# Designing a minibinder for a YceI-like protein

The target is a lipid/polyisoprenoid-binding YceI-like domain-containing protein from Myxococcota.

Target sequence: MITHQHRPIFCALTLSLALTTLAGCKSEIDDKPKAKVEDAEKPATKADKGEAGDDQPDAASKTLTLDAASSKIGFIGAKITGDHKGSFEAFEGSATVDEGKIASVEINVDVDSMKTDAEPDLTNHLKSADFFDVAEFPTAKFTSLSITEKAGEGGATHEIAGNLELKGQAKKVTFPATLEVSDAGAHGKAEFSIDRKLWGIDHPGKPDDLIKDEVALLLDLNFK

Starting binder sequence: GKEFKNRKEFLEWVWDEVMELDELLKENKGASDEELYELYEDEMREFLETAQEYAESGDEEHRELYLKVLDYLEGRYPMFAELIEEFRRRAQ

The predicted pose of the binder on its target:
Amino acid sequence: MITHQHRPIFCALTLSLALTTLAGCKSEIDDKPKAKVEDAEKPATKADKGEAGDDQPDAASKTLTLDAASSKIGFIGAKITGDHKGSFEAFEGSATVDEGKIASVEINVDVDSMKTDAEPDLTNHLKSADFFDVAEFPTAKFTSLSITEKAGEGGATHEIAGNLELKGQAKKVTFPATLEVSDAGAHGKAEFSIDRKLWGIDHPGKPDDLIKDEVALLLDLNFK
Amino acid sequence: GKEFKNRKEFLEWVWDEVMELDELLKENKGASDEELYELYEDEMREFLETAQEYAESGDEEHRELYLKVLDYLEGRYPMFAELIEEFRRRAQ
């Protein structure tokens, strides 16, 4: 079973080469956990979940509003020549808190509010029909489906699954997050990557500067 | 082999090949990764061999750009990941 490995292992060089190769190819996007992506799932209604089992006292449940001023929604995209960071300046949303735990999250993002650290031409191109097509699809939307306690990468405390709608296409994404509830409200942080091609955002970029398919999403959200 | 005057010409050629391959893959919607590999292995290998010639035709900047192109291709075409890794090892 291991005899052929022992021949290369006599020379620890193979292990050293593998470590060197991994370090040399890494980008900041590669440091983020990849979201699991599946076909979109219809959210369950109270009737679908069993009416008697879901009817909780109203005093234990409340809805908090996303506080855009203290929140950030950003991304990291990459061209072959380097990474670029972006953000969205306009977004809104809500979270429900049930017995001190975040039970659901809904977020709507104005995609035309996108800003990047690159020249305006890149930002304008990302908004065009080649990418997000903000003229036809001005809103990106996330609607949670499940939120479960689960330790994960980067000190994550939860796993979130939800439908992410981009460019008019919805897909179910599952990713690690850190969620906290306090007297001041609720806070959620998540950093994960997606393959934009799965939403039909598959244009390779410019003839002399290709845009990678993996995009990191960076969320730091406060609900009050 | 194909000769490239500069990195811009090389990247424009890469972009042309990517656009053509994307169209071919769209024509085979529903095919498995294994089926797509069998259909297009020769074309991808020729693409990679030509890109390797660019890496070998110049200095370390050519090799570095070639390796970034390989990373890009591997992310976009996972059905070719093993073939691309073979070419990456040749450049090591």

Nothing here comes from an assay: every structure and every effect on binding is a model's prediction.

## K8E and Y72L

The K8E, Y72L mutant is worth a look, because it is predicted to impair binding. In helix 3, the binder's Tyr72 lies against target Ile80, Leu210, Ile211 and Lys212, whereas the smaller leucine reaches only Leu210. In helix 1, Glu8 puts a negative charge near target Asp208, and the binder shifts. Lost packing and repulsion could both contribute. The starting design remains the current lead.

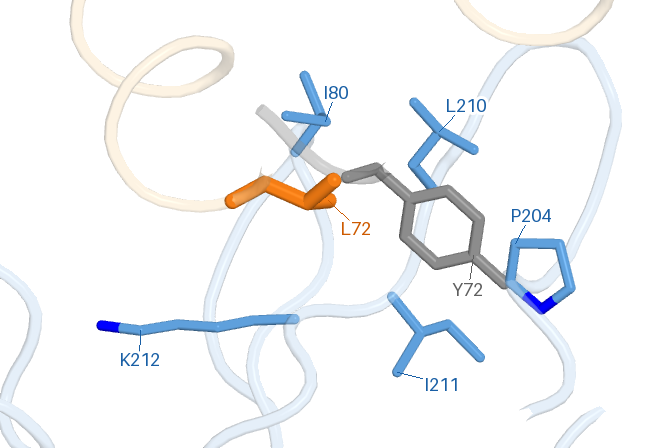
Y72L with target Ile80, Pro204 and Leu210 to Lys212, showing the old side chain in gray, the new in orange and the target in blue. The close-ups each come from a single predicted structure, whose polar contacts are dashed; the description keeps to bonds found in a majority of the models.

## W15S, E56R and K68M

With W15S, E56R and K68M, predicted binding comes out stronger than for the current lead. Trp15 in helix 1 leans on target Pro204, Lys206, Pro207 and Leu210. Serine keeps Pro204 and Lys206 and adds a hydrogen bond to the Gly205 backbone. Met68 meets target Ile80 as lysine did, but without a charge, while position 56 in helix 2 has no lasting contact.

Nearby, binder Asp16 gains a salt bridge to target Lys206, Leu11 reaches target Leu210, and Met19 reaches target His203, although binder Glu12 loses its backbone hydrogen bond to target Pro207. Removing the bulky ring may let helix 1 settle against this loop, but no replacement is tested alone. All three carry forward.

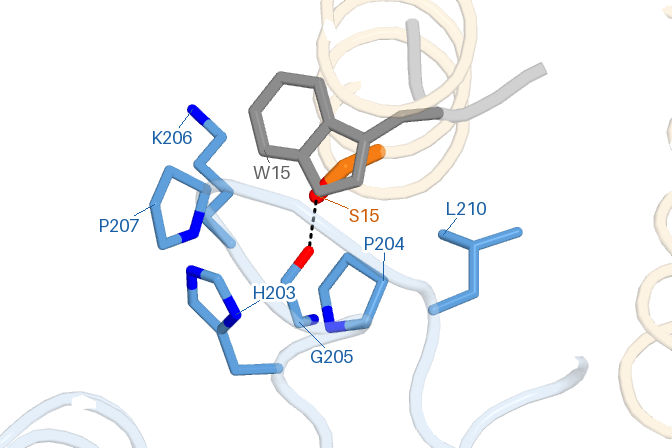
W15S beside target His203 to Pro207 and Leu210.

## R7K and G75S

Modelled with the target, the R7K, G75S mutant is seemingly a stronger binder. Arg7 in helix 1 only grazes target Thr81 and Asp209, and neither Lys7 nor position 75 in helix 3 holds a consistent contact. Serine may steady the helix better than glycine, but the contacts do not explain the gain. Both replacements join the current lead.

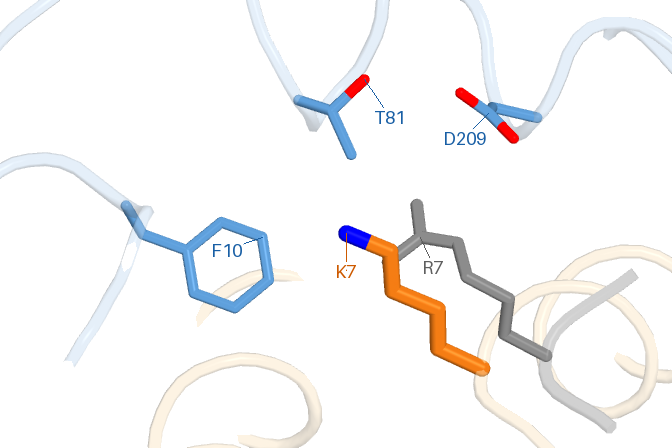
R7K with target Phe10, Thr81 and Asp209.

## M19A

The thing to know about M19A is that it greatly weakens the predicted interaction. The binder's Met19 extends from helix 1 onto target His203 and Pro204, and with alanine the model cannot place the binder reliably. This single replacement suggests that a long, flexible, nonpolar side chain anchors the binder here. Met19 stays.

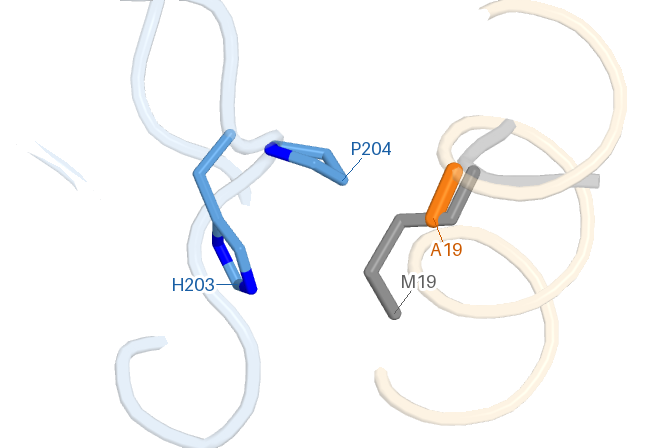
M19A, laid onto the earlier pose, with target His203 and Pro204.

## E12D

With E12D introduced, the predicted affinity rises. Both acids sit against target Lys206 from helix 1, so the contacts do not account for the difference. The shorter aspartate may simply fit better beside the loop. This mutant becomes the current lead.

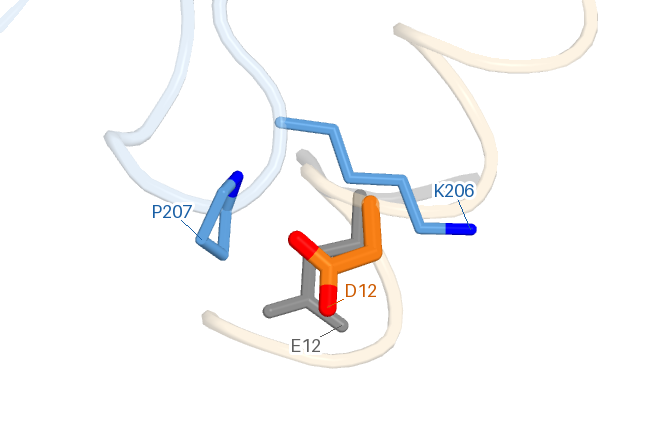
E12D beside target Lys206 and Pro207.

## L11R, D12E and M68E

Prediction places the L11R, D12E, M68E mutant far below the current lead. The binder adopts a different pose, with Arg11 forming a salt bridge to target Asp209 and Glu68 one to target Lys212. However, binder position 11 leaves target Leu210, position 12 leaves Lys206, and position 68 leaves Ile80. The new charge pairs apparently cannot make up for the lost packing, and the replacements are dropped.

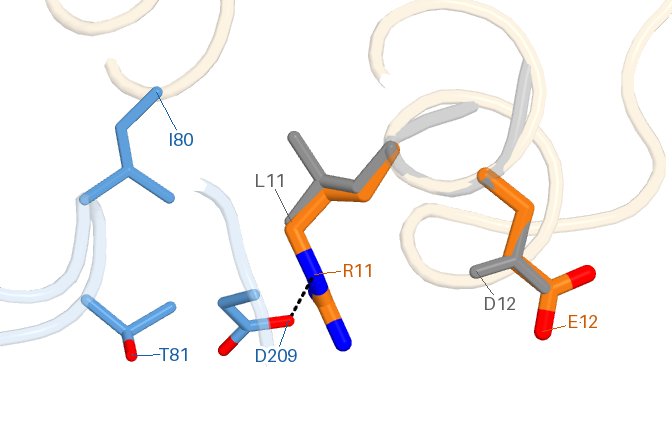
L11R and D12E, with the old binder laid onto the new pose, near target Ile80, Thr81 and Asp209.

## S15P, D16S and V18A

The combination of S15P, D16S and V18A is worth a look, because it severely impairs modelled binding. In the current lead, Ser15 hydrogen-bonds to the backbone of target Lys206, Asp16 pairs with that lysine's charge, and Val18 rests on target Pro204. The mutant has no dependable placement. Proline removes the hydroxyl and may distort helix 1, serine removes the charge, and alanine offers less surface, so any could be responsible. None is kept.

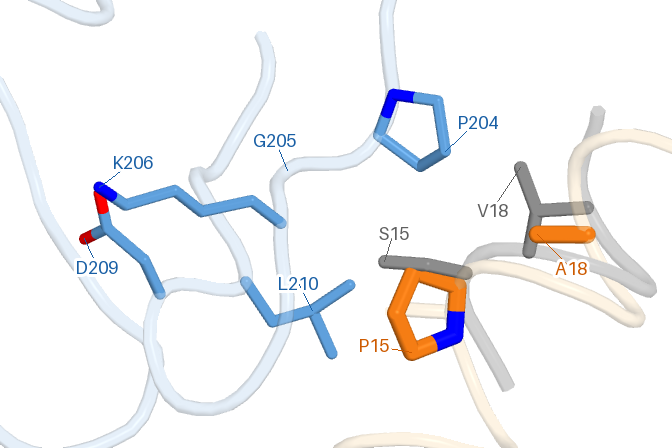
S15P and V18A with target Pro204 to Lys206, Asp209 and Leu210.

## K8Q, V18T and M68F

With K8Q, V18T and M68F, computed binding comes out far weaker than for the current lead. The binder's Lys8 only brushes target Pro207, but Val18 and Met68 make nonpolar contacts with target Pro204 and Ile80. Threonine brings a hydroxyl to the first of these, and phenylalanine a rigid ring to the second. Either might fit poorly, though the binder's position is too uncertain to tell. The current lead is retained.

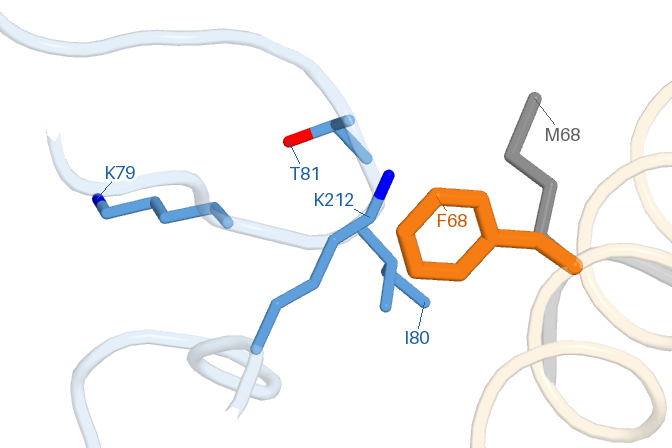
M68F, laid onto the earlier pose, with target Lys79 to Thr81 and Lys212.

## W13Y

The W13Y mutant, modelled in the complex, is seemingly a weaker binder. Neither aromatic residue at this helix 1 position stays in touch with the target, so the contacts offer no explanation. Tryptophan may support the binder's own fold, and it is kept.

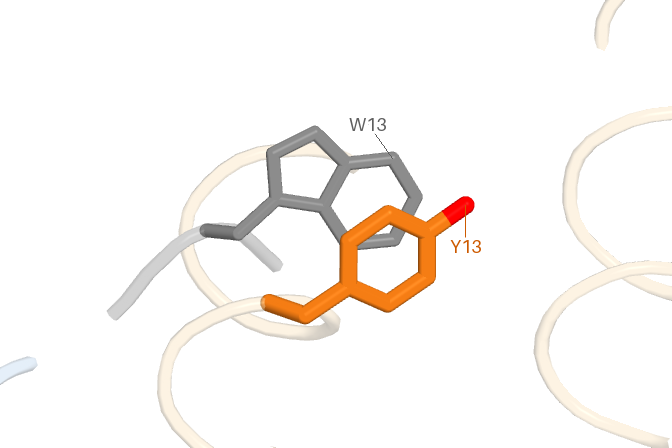
W13Y, with no target residue close enough to draw.

## L11H, D12V and M19L

The thing to know about L11H, D12V and M19L is that together they are predicted to weaken the interaction sharply. As the binder shifts, His11 hydrogen-bonds to the backbone of target Asp208 and Leu210, and Val12 moves to target Pro207 and Asp208. Leu19 keeps target Pro204 but misses His203, and binder Ser15 loses its hold on target Pro204 and Lys206. The new bonds seem a poor exchange for that grip, and the mutant is set aside.

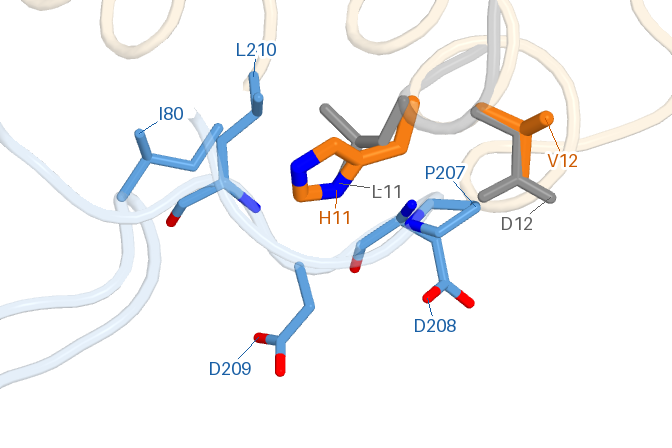
L11H and D12V, with the old binder laid onto the new pose, near target Ile80 and Pro207 to Leu210.

## D16R and K26Y

With D16R and K26Y introduced, the expected affinity falls steeply. Both positions in helix 1 lose salt bridges: Asp16 to target Lys206, and Lys26 to target Asp202. Neither new side chain finds a lasting partner, and the binder moves, pulling its Ser15 off target Pro204. The charge pairs probably help align the helix, though their separate shares are unknown. Asp16 and Lys26 remain.

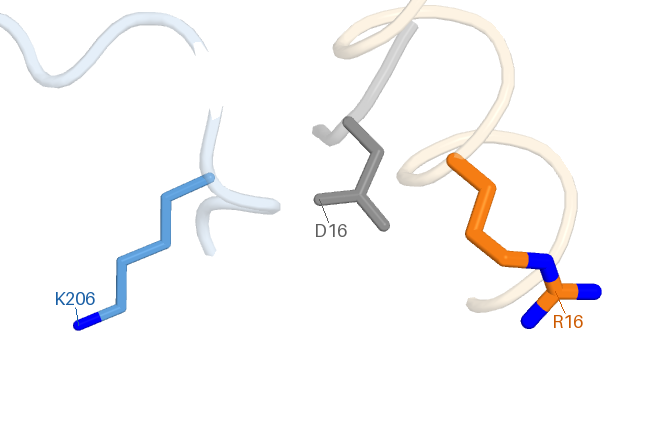
D16R beside target Lys206.

## D59G and E64A

Modelling puts the D59G, E64A mutant about level with the current lead. Position 59 lies in a binder loop and position 64 in helix 3, and neither engages the target before or after. The pose shifts, but these acids appear dispensable. The current lead is unchanged.

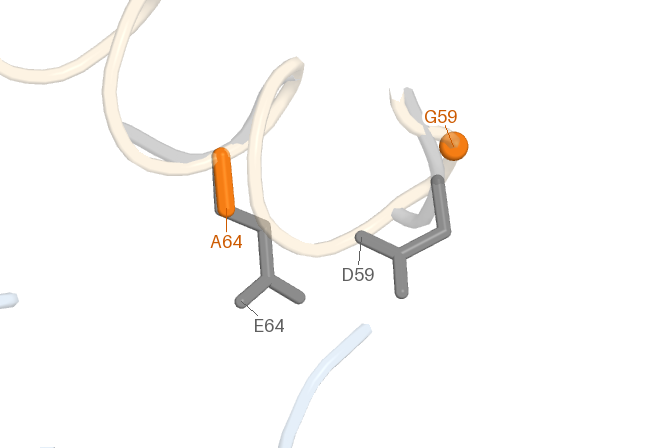
E64A and D59G, with the old binder laid onto the new pose and no target residue close enough to draw.

## K29P and E82P

The K29P, E82P mutant is worth a look, because it hardly moves predicted binding. Proline restricts the backbone, but these sites, in a binder loop and helix 4, have no persistent contact with the target. That may explain the tolerance, in contrast to the mutant containing Pro15. Neither replacement is adopted.

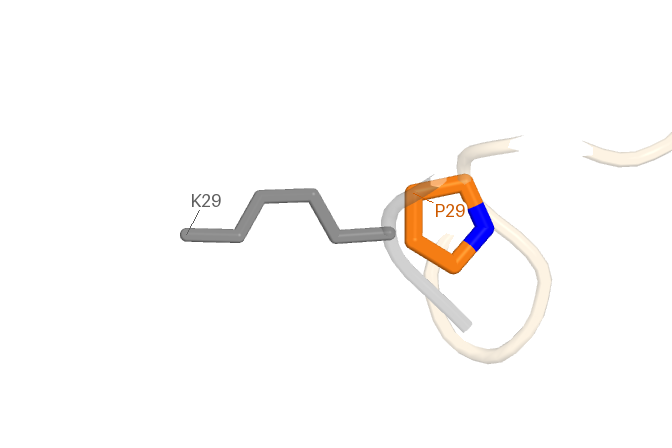
K29P, with no target residue close enough to draw.

## D12R and D16L

With D12R and D16L, modelled binding comes out much weaker than for the current lead. Both binder acids that meet target Lys206 are gone. Arg12 forms a backbone-to-backbone hydrogen bond with target Pro207, while Leu16 finds no regular partner. The binder slides, its Leu11 leaving target Leu210 and its Ser15 leaving target Pro204. This again suggests that negative charge facing Lys206 positions helix 1. Both aspartates stay.

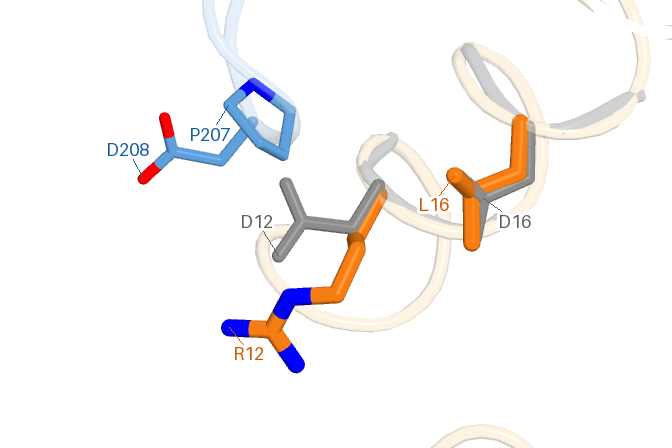
D12R and D16L, with the old binder laid onto the new pose, near target Pro207 and Asp208.

## D12E and M68K

The D12E, M68K mutant is seemingly a weaker binder in the modelled complex. It restores two starting residues. Glu12 touches target Pro207 as well as Lys206, and Lys68 still meets target Ile80, so lost contacts are not the explanation. Since E12D alone was favorable, its reversal probably contributes, while the role of Lys68 is unresolved. The current lead stands.

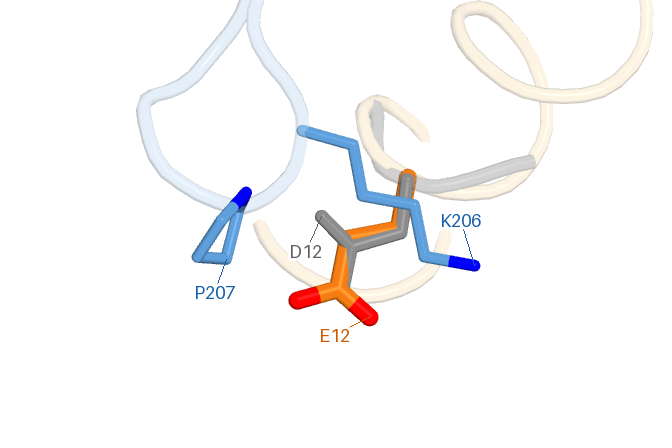
D12E beside target Lys206 and Pro207.

## L11V, S15N and Y72E

The thing to know about L11V, S15N and Y72E is that they drastically weaken the computed interaction, leaving no trustworthy pose. Valine has less reach than Leu11 toward target Asp209 and Leu210, and asparagine is bulkier than Ser15 against the target loop. Glutamate replaces the Tyr72 ring with a charge beside nonpolar target Ile80 and Leu210. Each is a plausible cause, and none carries forward.

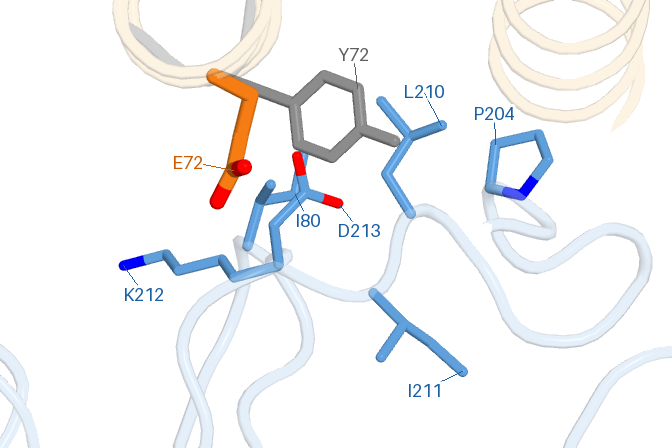
Y72E, laid onto the earlier pose, with target Ile80, Pro204 and Leu210 to Asp213.

## L11Q, V14L and V69F

With L11Q, V14L and V69F introduced, the predicted affinity drops greatly. The binder's Leu11 and Val14 both rest on target Leu210, and its Val69 lightly touches target Ile80 and Leu210. Added polarity at position 11 or crowding at 14 and 69 could spoil this cluster, but the model settles on no clear arrangement. The mutant is discarded.

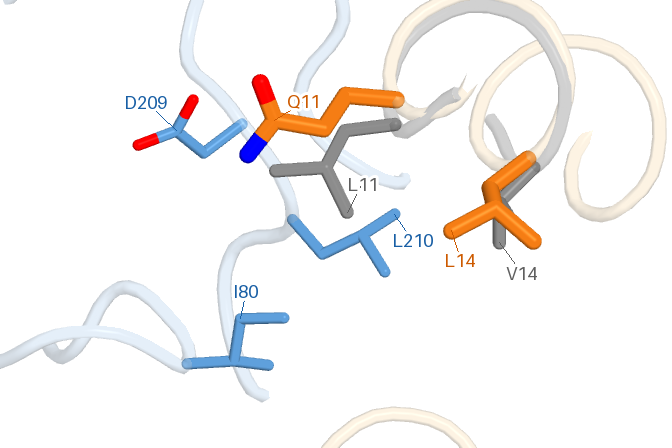
L11Q and V14L, laid onto the earlier pose, with target Ile80, Asp209 and Leu210.

## E64A

Prediction ranks E64A alone roughly level with the current lead. Neither glutamate nor alanine at this helix 3 position engages the target, consistent with the neutral result alongside D59G. Glu64 is retained.

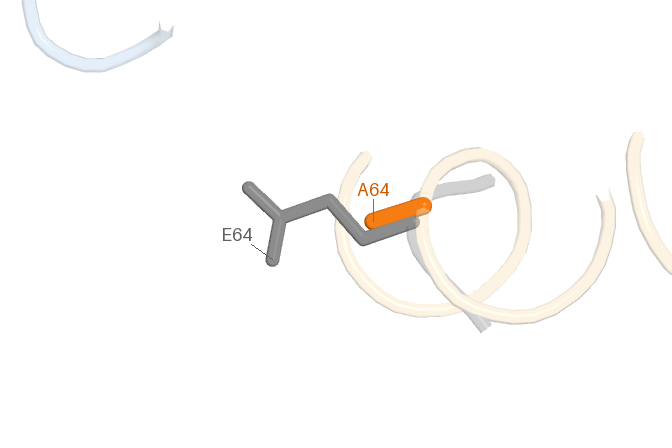
E64A, with no target residue close enough to draw.

## The resulting design

The best design carries R7K, E12D, W15S, E56R, K68M and G75S. It is predicted to bind far better than the starting design, and the model is confident in its interface.

Final binder sequence: GKEFKNKKEFLDWVSDEVMELDELLKENKGASDEELYELYEDEMREFLETAQEYARSGDEEHRELYLMVLDYLESRYPMFAELIEEFRRRAQ

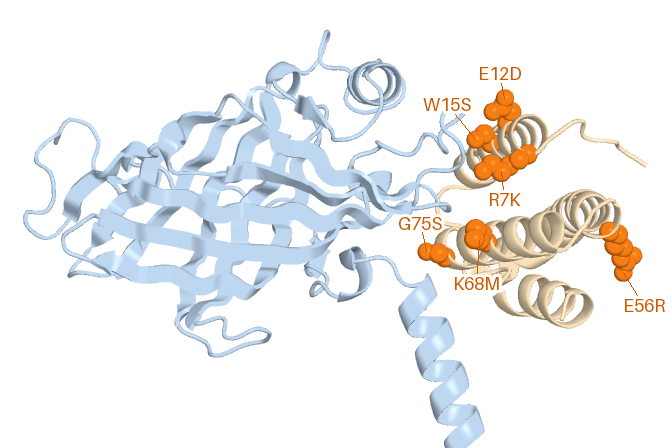
The final complex, with the target in pale blue, the binder in pale orange and side chains differing from the start as orange spheres.

## What this target wants from a binder

The predictions favor a helix lying along the target loop from Asp202 to Asp213. On the binder, they favor long, nonpolar Met19 against target His203 and Pro204, supported by Val18, and small Ser15 bonding to the loop backbone. Charges should be complementary, with binder Asp12 and Asp16 facing target Lys206, and binder Lys26 facing target Asp202.

Target Ile80 and Leu210 appear to want nonpolar partners, supplied by binder Leu11, Val14, Met68 and aromatic Tyr72. Binder Arg76 adds a salt bridge to target Asp213 and a hydrogen bond to the Asp202 backbone, though it sits near the like-charged target Arg196 and is never varied.

The clearest things to avoid are shortening Met19 to alanine and exchanging Trp13 for tyrosine. With less certainty, because the replacements come in groups, the predictions also disfavor removing the acids facing Lys206, putting proline in the contacting helix, and trading nonpolar packing for new polar bonds.